# Reshaping a minibinder against Thioredoxin-like 4A

The binder covers a largely nonpolar surface of Thioredoxin-like 4A, where a helix lies beside several strands and loops add charged and aromatic residues at the rim. The binder is an 87-residue helical protein that lays its second helix across this surface, flanked by its first and third. All structures and effects on binding described here are computed, not measured in a laboratory.

Target sequence: KMSYMLPHLHNGWQVDQAILSEEDRVVVIRFGHDWDPTCMKMDEVLYSIAEKVKNFAVIYLVDITEVPDFNKMYELYDPCTVMFFFRYVILKLLFKRNIVVEV

Starting binder: MEEIEEDIDELVEELGDESEEDLEIFVMTLVMIYLIMKIPAKNKGKDEKIEKKMKEMKELVLKVLDKAKDKLDEDLYKELMEEVEKD

Modelled complex:
Amino acid sequence: KMSYMLPHLHNGWQVDQAILSEEDRVVVIRFGHDWDPTCMKMDEVLYSIAEKVKNFAVIYLVDITEVPDFNKMYELYDPCTVMFFFRYVILKLLFKRNIVVEV
Amino acid sequence: MEEIEEDIDELVEELGDESEEDLEIFVMTLVMIYLIMKIPAKNKGKDEKIEKKMKEMKELVLKVLDKAKDKLDEDLYKELMEEVEKD
């Protein structure tokens, strides 16, 4: 339900442009499916913070079947993945206890 | 930021009352936003706009962590605090 309230990107070009268009904000992308229960919980939390952090970040949703371009590269094999992009840095939120930094 | 901080206090309490997992996701997402901004800034030293944003985001994250402390797993809290204060 909250997934409907966040902006979606529909192809690889849109994902690339979303990341490149932000010089001073972090681009947050949730990869998964709006119908997935884990994604639904994630999207509820992301929606609750979106306006509050708008000066620091922008949040997008991506369906990994509609946009498969990044699945292998970012190892998007879990039903719900959240990634962070800022300039040359990429981070992935690992659910439970790992924080991974990818350059 | 002042009004955002008050809204965040209410949200931390509401999430903590409903689900520890939801609170953890909320806190970790905010911490990750701060941490990723910090990485490129280490080598700049003179980007006043980004430094101001980082300071504001750090203060927000620290306040959120303080408010969530009693509702988060202790080991997670300590790990996040260590990463946020690390420099």

Each trial alters the working design, the best so far, and is compared with it.

## Trial 1: P40→H and K49→Y

P40→H with K49→Y is predicted to diminish binding greatly. The binder's P40, late in helix 2, sits against target F86, R87, Y88 and V89. Histidine adds a hydrogen bond to R87 but gives up Y88 and V89, while the new Y49 leans more fully on target D24. The lost packing may outweigh these gains, though either change could be responsible.

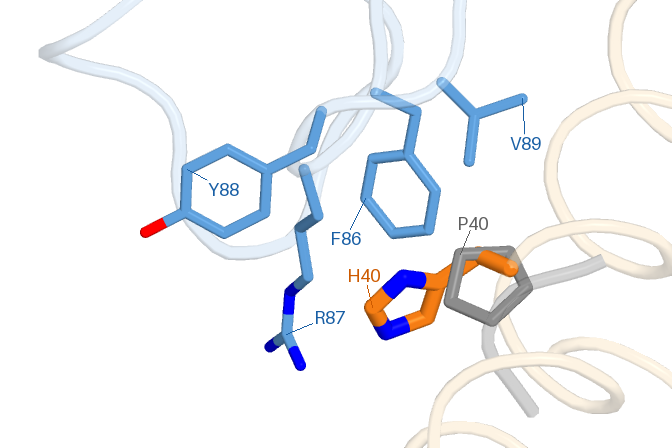
P40→H beside target F86, R87, Y88 and V89, with the old side chain gray, the new one orange and the target's residues blue. Throughout, dashed lines are the polar contacts of just the one model drawn; the discussion ignores those that don't recur across predictions.

## Trial 2: L11→D, M28→L and K53→R

With L11→D, M28→L and K53→R, computed binding goes down. In helix 1, D11 forms a salt bridge with target K52 but leaves S48. The binder's L28 trades target L93 for I99, and its R53 keeps the hydrogen bonds to the backbone of target D24 and N55. The salt bridge from binder D47 to target R87 disappears, one possible cost among several.

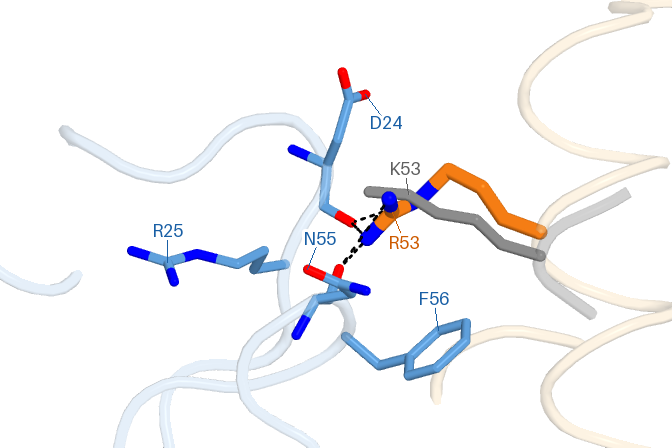
K53→R with target D24, R25, N55 and F56.

## Trial 3: M1→F, P40→A and I50→K

Predicted binding is much weaker after M1→F, P40→A and I50→K, and the binder cannot be placed reliably. Its M1 originally touches target F56, and its I50 lies against target D24 and R87. Alanine may cover too little of the loop beside position 40, and lysine at 50 could repel R87.

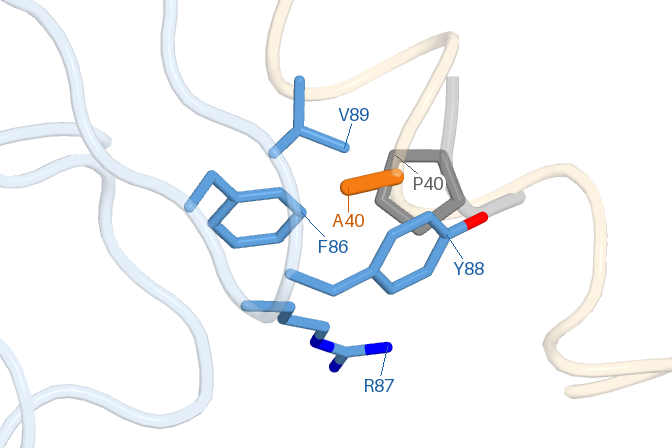
P40→A laid onto the earlier design's pose, near target F86, R87, Y88 and V89.

## Trial 4: P40→L and D47→E

The variant with P40→L and D47→E is expected to be a far weaker binder, with no dependable placement. Leucine stays nonpolar but differs in shape from the proline that fits target F86 through V89. Glutamate keeps the charge that pairs with target R87 but extends its reach. Either could disturb the fit at this loop.

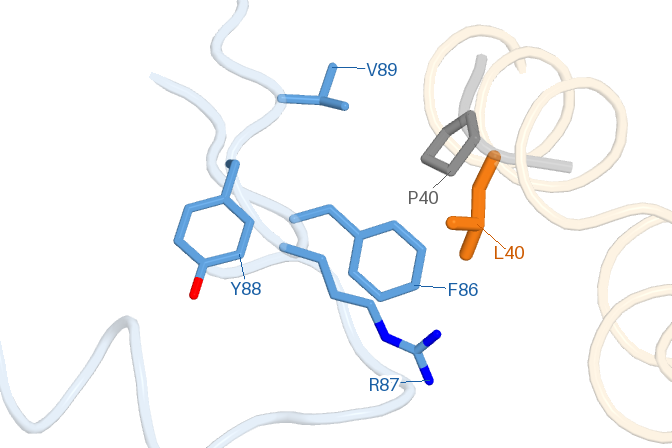
P40→L beside target F86, R87, Y88 and V89.

## Trial 5: I25→T, K53→P and E79→H

Together, I25→T, K53→P and E79→H are expected to reduce affinity sharply. The binder's I25 fits among target M42, V45 and F95, whereas the smaller, polar threonine only grazes M42. Proline cannot make lysine's hydrogen bonds to the target backbone, and H79 stays peripheral. The binder shifts, and helix 1 loses target S48 and K52. Weaker nonpolar anchoring at 25 is a plausible contributor.

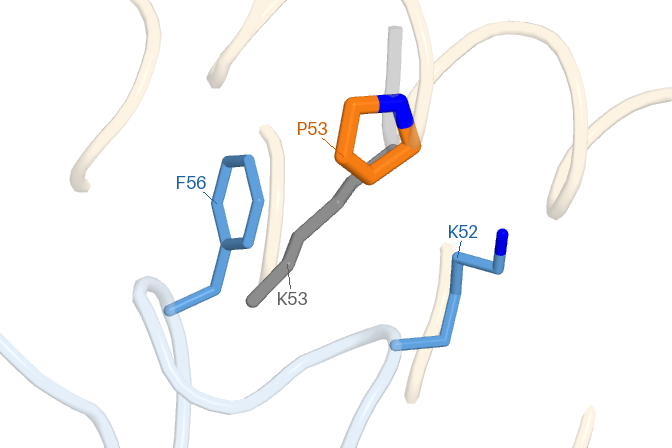
K53→P with target K52 and F56, the old binder laid onto the new pose.

## Trial 6: I25→R and L30→S

Computed binding falls steeply with I25→R and L30→S, leaving the complex uncertain. Arginine brings charge to the nonpolar site formed by target M42, V45 and F95, close to the positive K41. The binder's L30 only brushes target I49 and V53, so serine might matter more to the binder's own fold.

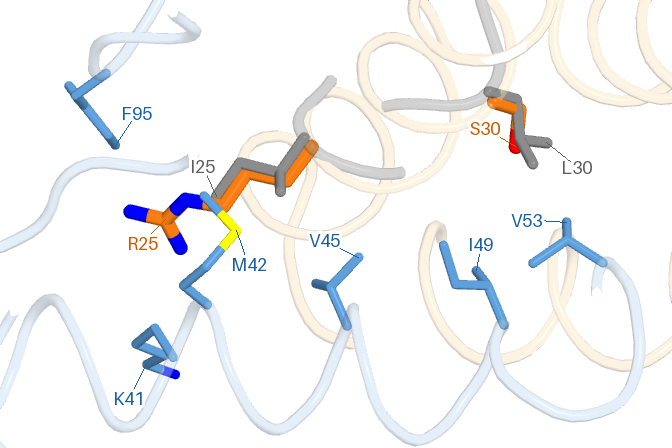
I25→R and L30→S with target K41, M42, V45, I49, V53 and F95.

## Trial 7: I36→L, M57→Y and E79→Y

I36→L, M57→Y and E79→Y are predicted to diminish binding severely, and no clear binding arrangement emerges. The binder's I36 is enclosed by target V26, F84, F85, F86, V89 and L91, where leucine's different branching may fit poorly. Tyrosine also adds bulk at 57, beside target F56, and at 79, near target R97, so the cause remains open.

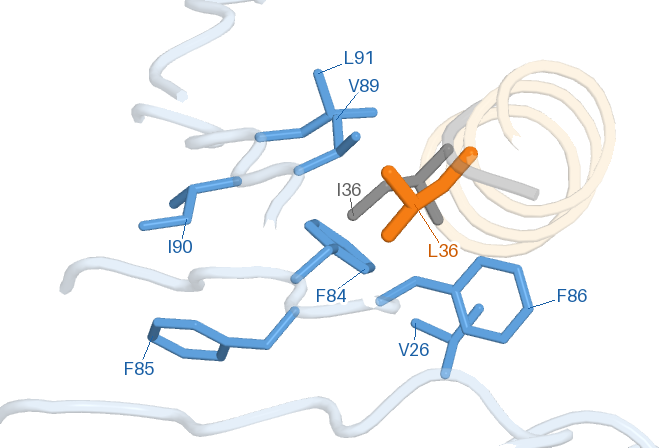
I36→L among target V26, F84, F85, F86, V89, I90 and L91.

## Trial 8: E21→S and T29→D

E21→S with T29→D makes predicted binding much weaker and the binder's position unreliable. Serine cannot keep the salt bridge between binder E21 and target K41. Aspartate puts a charge where threonine meets target I49 and F84, and burying it without a partner is probably costly.

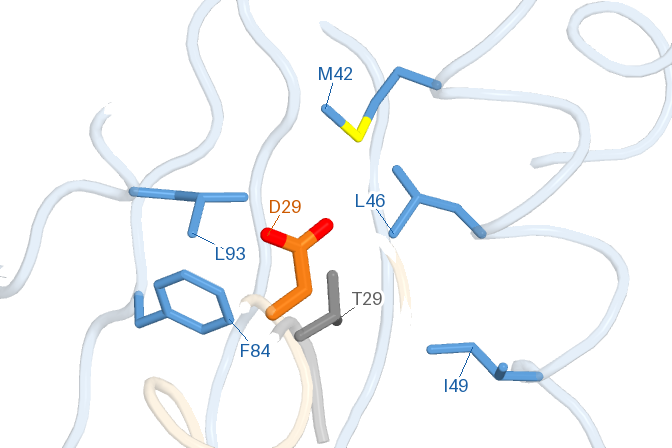
T29→D laid onto the earlier design's pose, near target M42, L46, I49, F84 and L93.

## Trial 9: M32→K and I36→A

M32→K with I36→A is predicted to boost binding, and both changes enter the working design. The binder's M32 reaches target F84, L91, L93 and I99, while lysine retains only F84. Alanine keeps only target V26 from isoleucine's pocket. Elsewhere, binder M37 gains target F56 and binder I39 gains Y88. A smaller residue at 36 may let the helix settle better, but the contacts do not explain the gain, and neither change is tested alone.

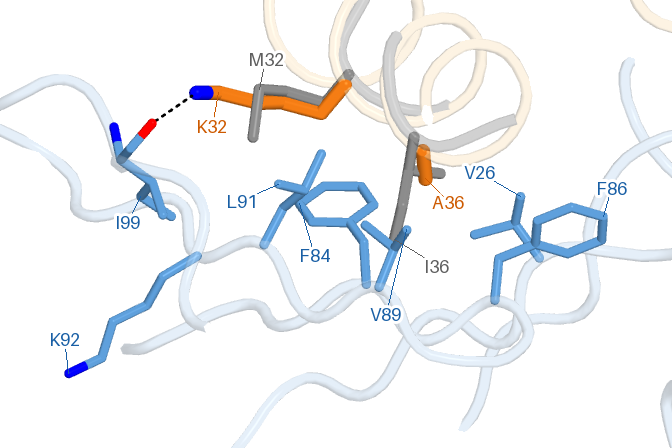
I36→A and M32→K with target V26, F84, F86, V89, L91, K92 and I99.

## Trial 10: D22→Q and M37→V

After D22→Q and M37→V, computed binding goes down a long way. Glutamine replaces an unfavorable like-charge pairing with a hydrogen bond to target E44. Valine keeps target V26 but no longer reaches F56. The binder shifts, parting its I25 from target F95 and its M28 from L93, which may outweigh the local improvement.

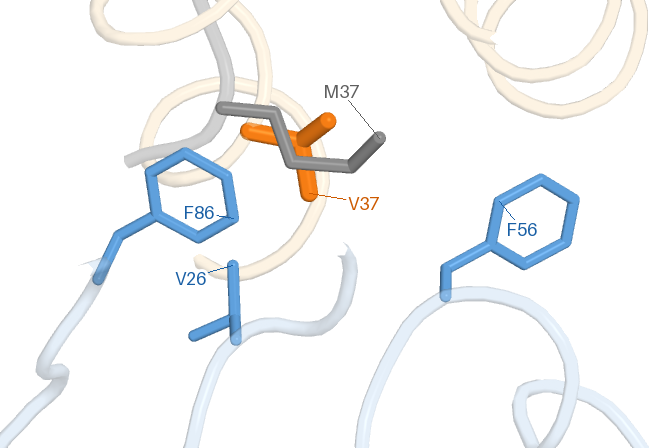
M37→V beside target V26, F56 and F86.

## Trial 11: M28→S and K53→A

M28→S and K53→A leave predicted binding about the same, and the working design stands. Serine loses target L93 and just skims F95. Alanine still meets target F56 but lacks lysine's hydrogen bonds to the backbone of target D24 and N55. Both original side chains seem dispensable, although the binder sits differently here, which clouds the comparison.

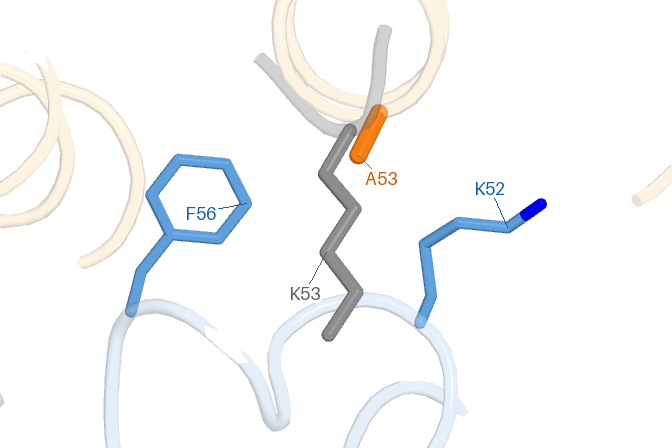
K53→A with target K52 and F56, the old binder laid onto the new pose.

## Trial 12: A36→R and M37→H

A large drop in affinity is expected from A36→R with M37→H, and the binder finds no convincing position. Both original residues touch target V26, and M37 also reaches target F56. A long, charged arginine and a polar ring probably suit this nonpolar surface poorly.

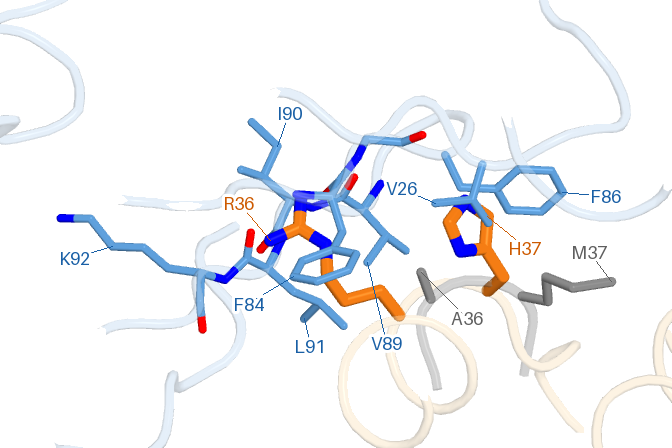
A36→R and M37→H laid onto the earlier design's pose, near target V26, F84 through F86, and V89 through K92.

## Trial 13: L11→S and M28→T

With L11→S and M28→T, computed binding hardly moves, so neither is kept. Serine gives up leucine's contact with target S48 and only grazes K52, while threonine still reaches target L93. Neither position appears to need a large nonpolar side chain.

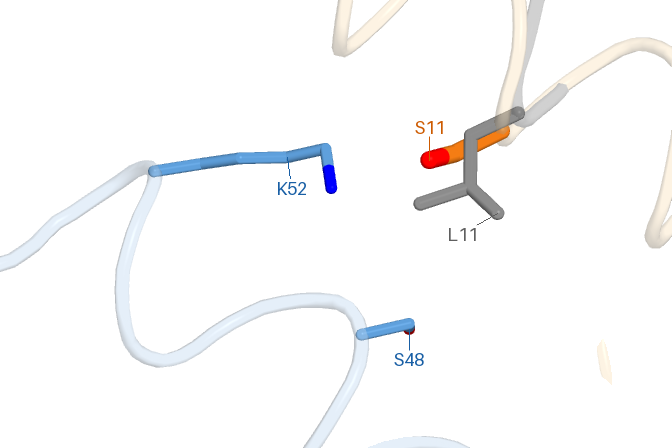
L11→S beside target S48 and K52.

## Trial 14: F26→M and E56→P

F26→M with E56→P is expected to leave affinity essentially unchanged, and the working design stays. Methionine covers target V45 and I49 as phenylalanine does, suggesting that an aromatic ring is optional. Proline, in helix 3, still touches target F56. In helix 1, E14 gains a salt bridge to target K52 while L11 leaves target S48.

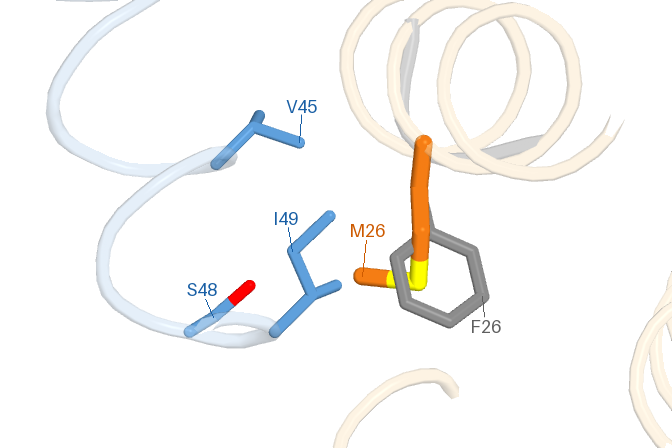
F26→M beside target V45, S48 and I49.

## Trial 15: E21→N, F26→Y and I33→Y

E21→N, F26→Y and I33→Y yield what is expected to be a much weaker binder, with no trustworthy placement. The binder's I33 nestles among target V26, V28, A57 and F84, probably too tight a space for tyrosine. Asparagine also removes the charge that pairs with target K41, and Y26 brings a hydroxyl toward nonpolar target V45 and I49.

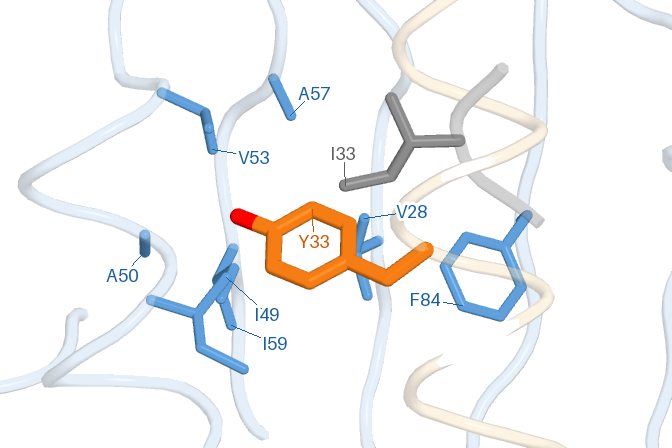
I33→Y among target V28, I49, A50, V53, A57, I59 and F84.

## Trial 16: T29→G and A36→K

Predicted binding is far weaker with T29→G and A36→K, and the arrangement of the complex is unresolved. Glycine removes the side chain that meets target I49 and F84 and may loosen helix 2. Lysine, like arginine earlier, introduces length and charge where alanine faces target V26.

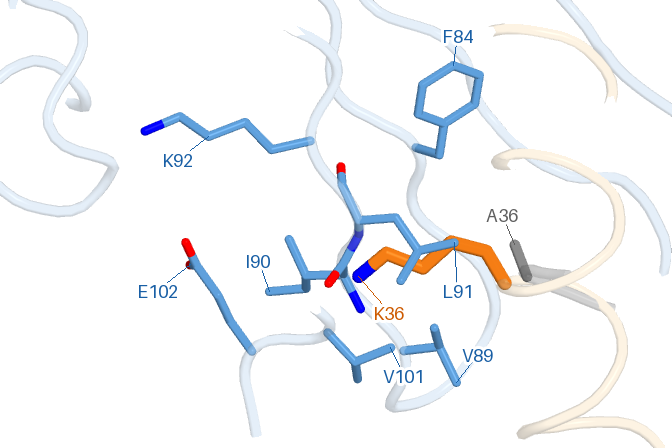
A36→K laid onto the earlier design's pose, near target F84, V89 through K92, V101 and E102.

## Trial 17: D22→S, P40→Y and N43→R

D22→S, P40→Y and N43→R are expected to enhance affinity, and all join the working design. Serine removes the negative charge near target E44. Tyrosine lies against target F86, R87 and Y88 and hydrogen bonds to R87. Arginine trades asparagine's hydrogen bond to Y88 for packing against it, joined by binder K44.

Histidine at 40 also bonds to R87 in trial 1 but loses Y88, so broader coverage of this loop may matter more than the bond. No change here can be credited alone.

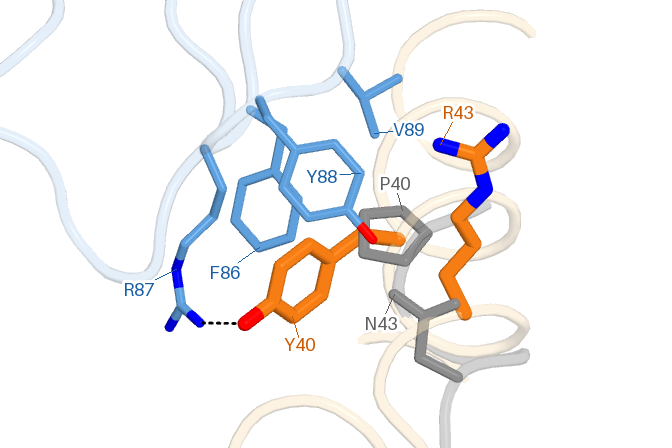
P40→Y and N43→R with target F86, R87, Y88 and V89.

## Trial 18: M37→I and E56→D

Computed binding stays roughly level after M37→I and E56→D, and neither is carried forward. The binder's M37 now touches target F86, and isoleucine keeps that contact while adding V26. Aspartate still meets target F56, but binder I50 loses target R87. These small exchanges appear to balance.

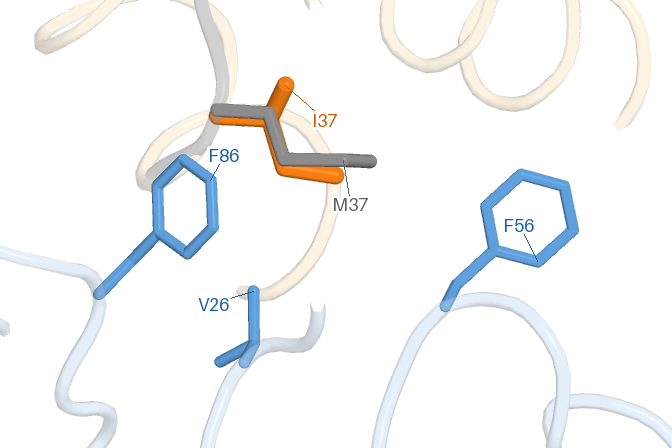
M37→I beside target V26, F56 and F86.

## The resulting design

The best design comes from trial 17 and carries D22→S, M32→K, I36→A, P40→Y and N43→R. Its interface is modelled with confidence, and its predicted binding is much stronger than that of the starting binder. In this complex, binder K32 lies along target F84 and L91 and hydrogen bonds to the backbone of K92.

Final binder: MEEIEEDIDELVEELGDESEESLEIFVMTLVKIYLAMKIYAKRKGKDEKIEKKMKEMKELVLKVLDKAKDKLDEDLYKELMEEVEKD

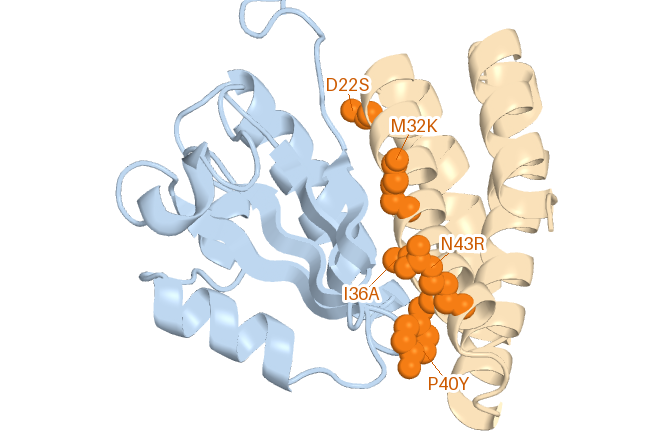
The whole final complex, with the target pale blue, the binder pale orange and the side chains that differ from the start as orange spheres.

## What this target wants from a binder

The predictions favor an interface carried by helix 2, though each preference is inferred from combined changes. Binder I25, F26 and I33 supply compact or nonpolar cover for the target's helix and strands, with uncharged T29 between them. Methionine can serve at 26, and methionine or isoleucine at 37. Small alanine at 36 is favored together with lysine at 32.

At the rim, the predictions favor tyrosine at 40 and arginine at 43 against target F86 through Y88, serine at 22 near target E44, and glutamate at 21 to pair with target K41. Binder positions 11, 28 and 56 are more forgiving.

The changes to avoid are those that accompany large predicted losses: charge at 25, 29 or 36, threonine at 25, glycine at 29, tyrosine at 33, leucine at 36, valine or histidine at 37, and histidine, alanine or leucine at 40.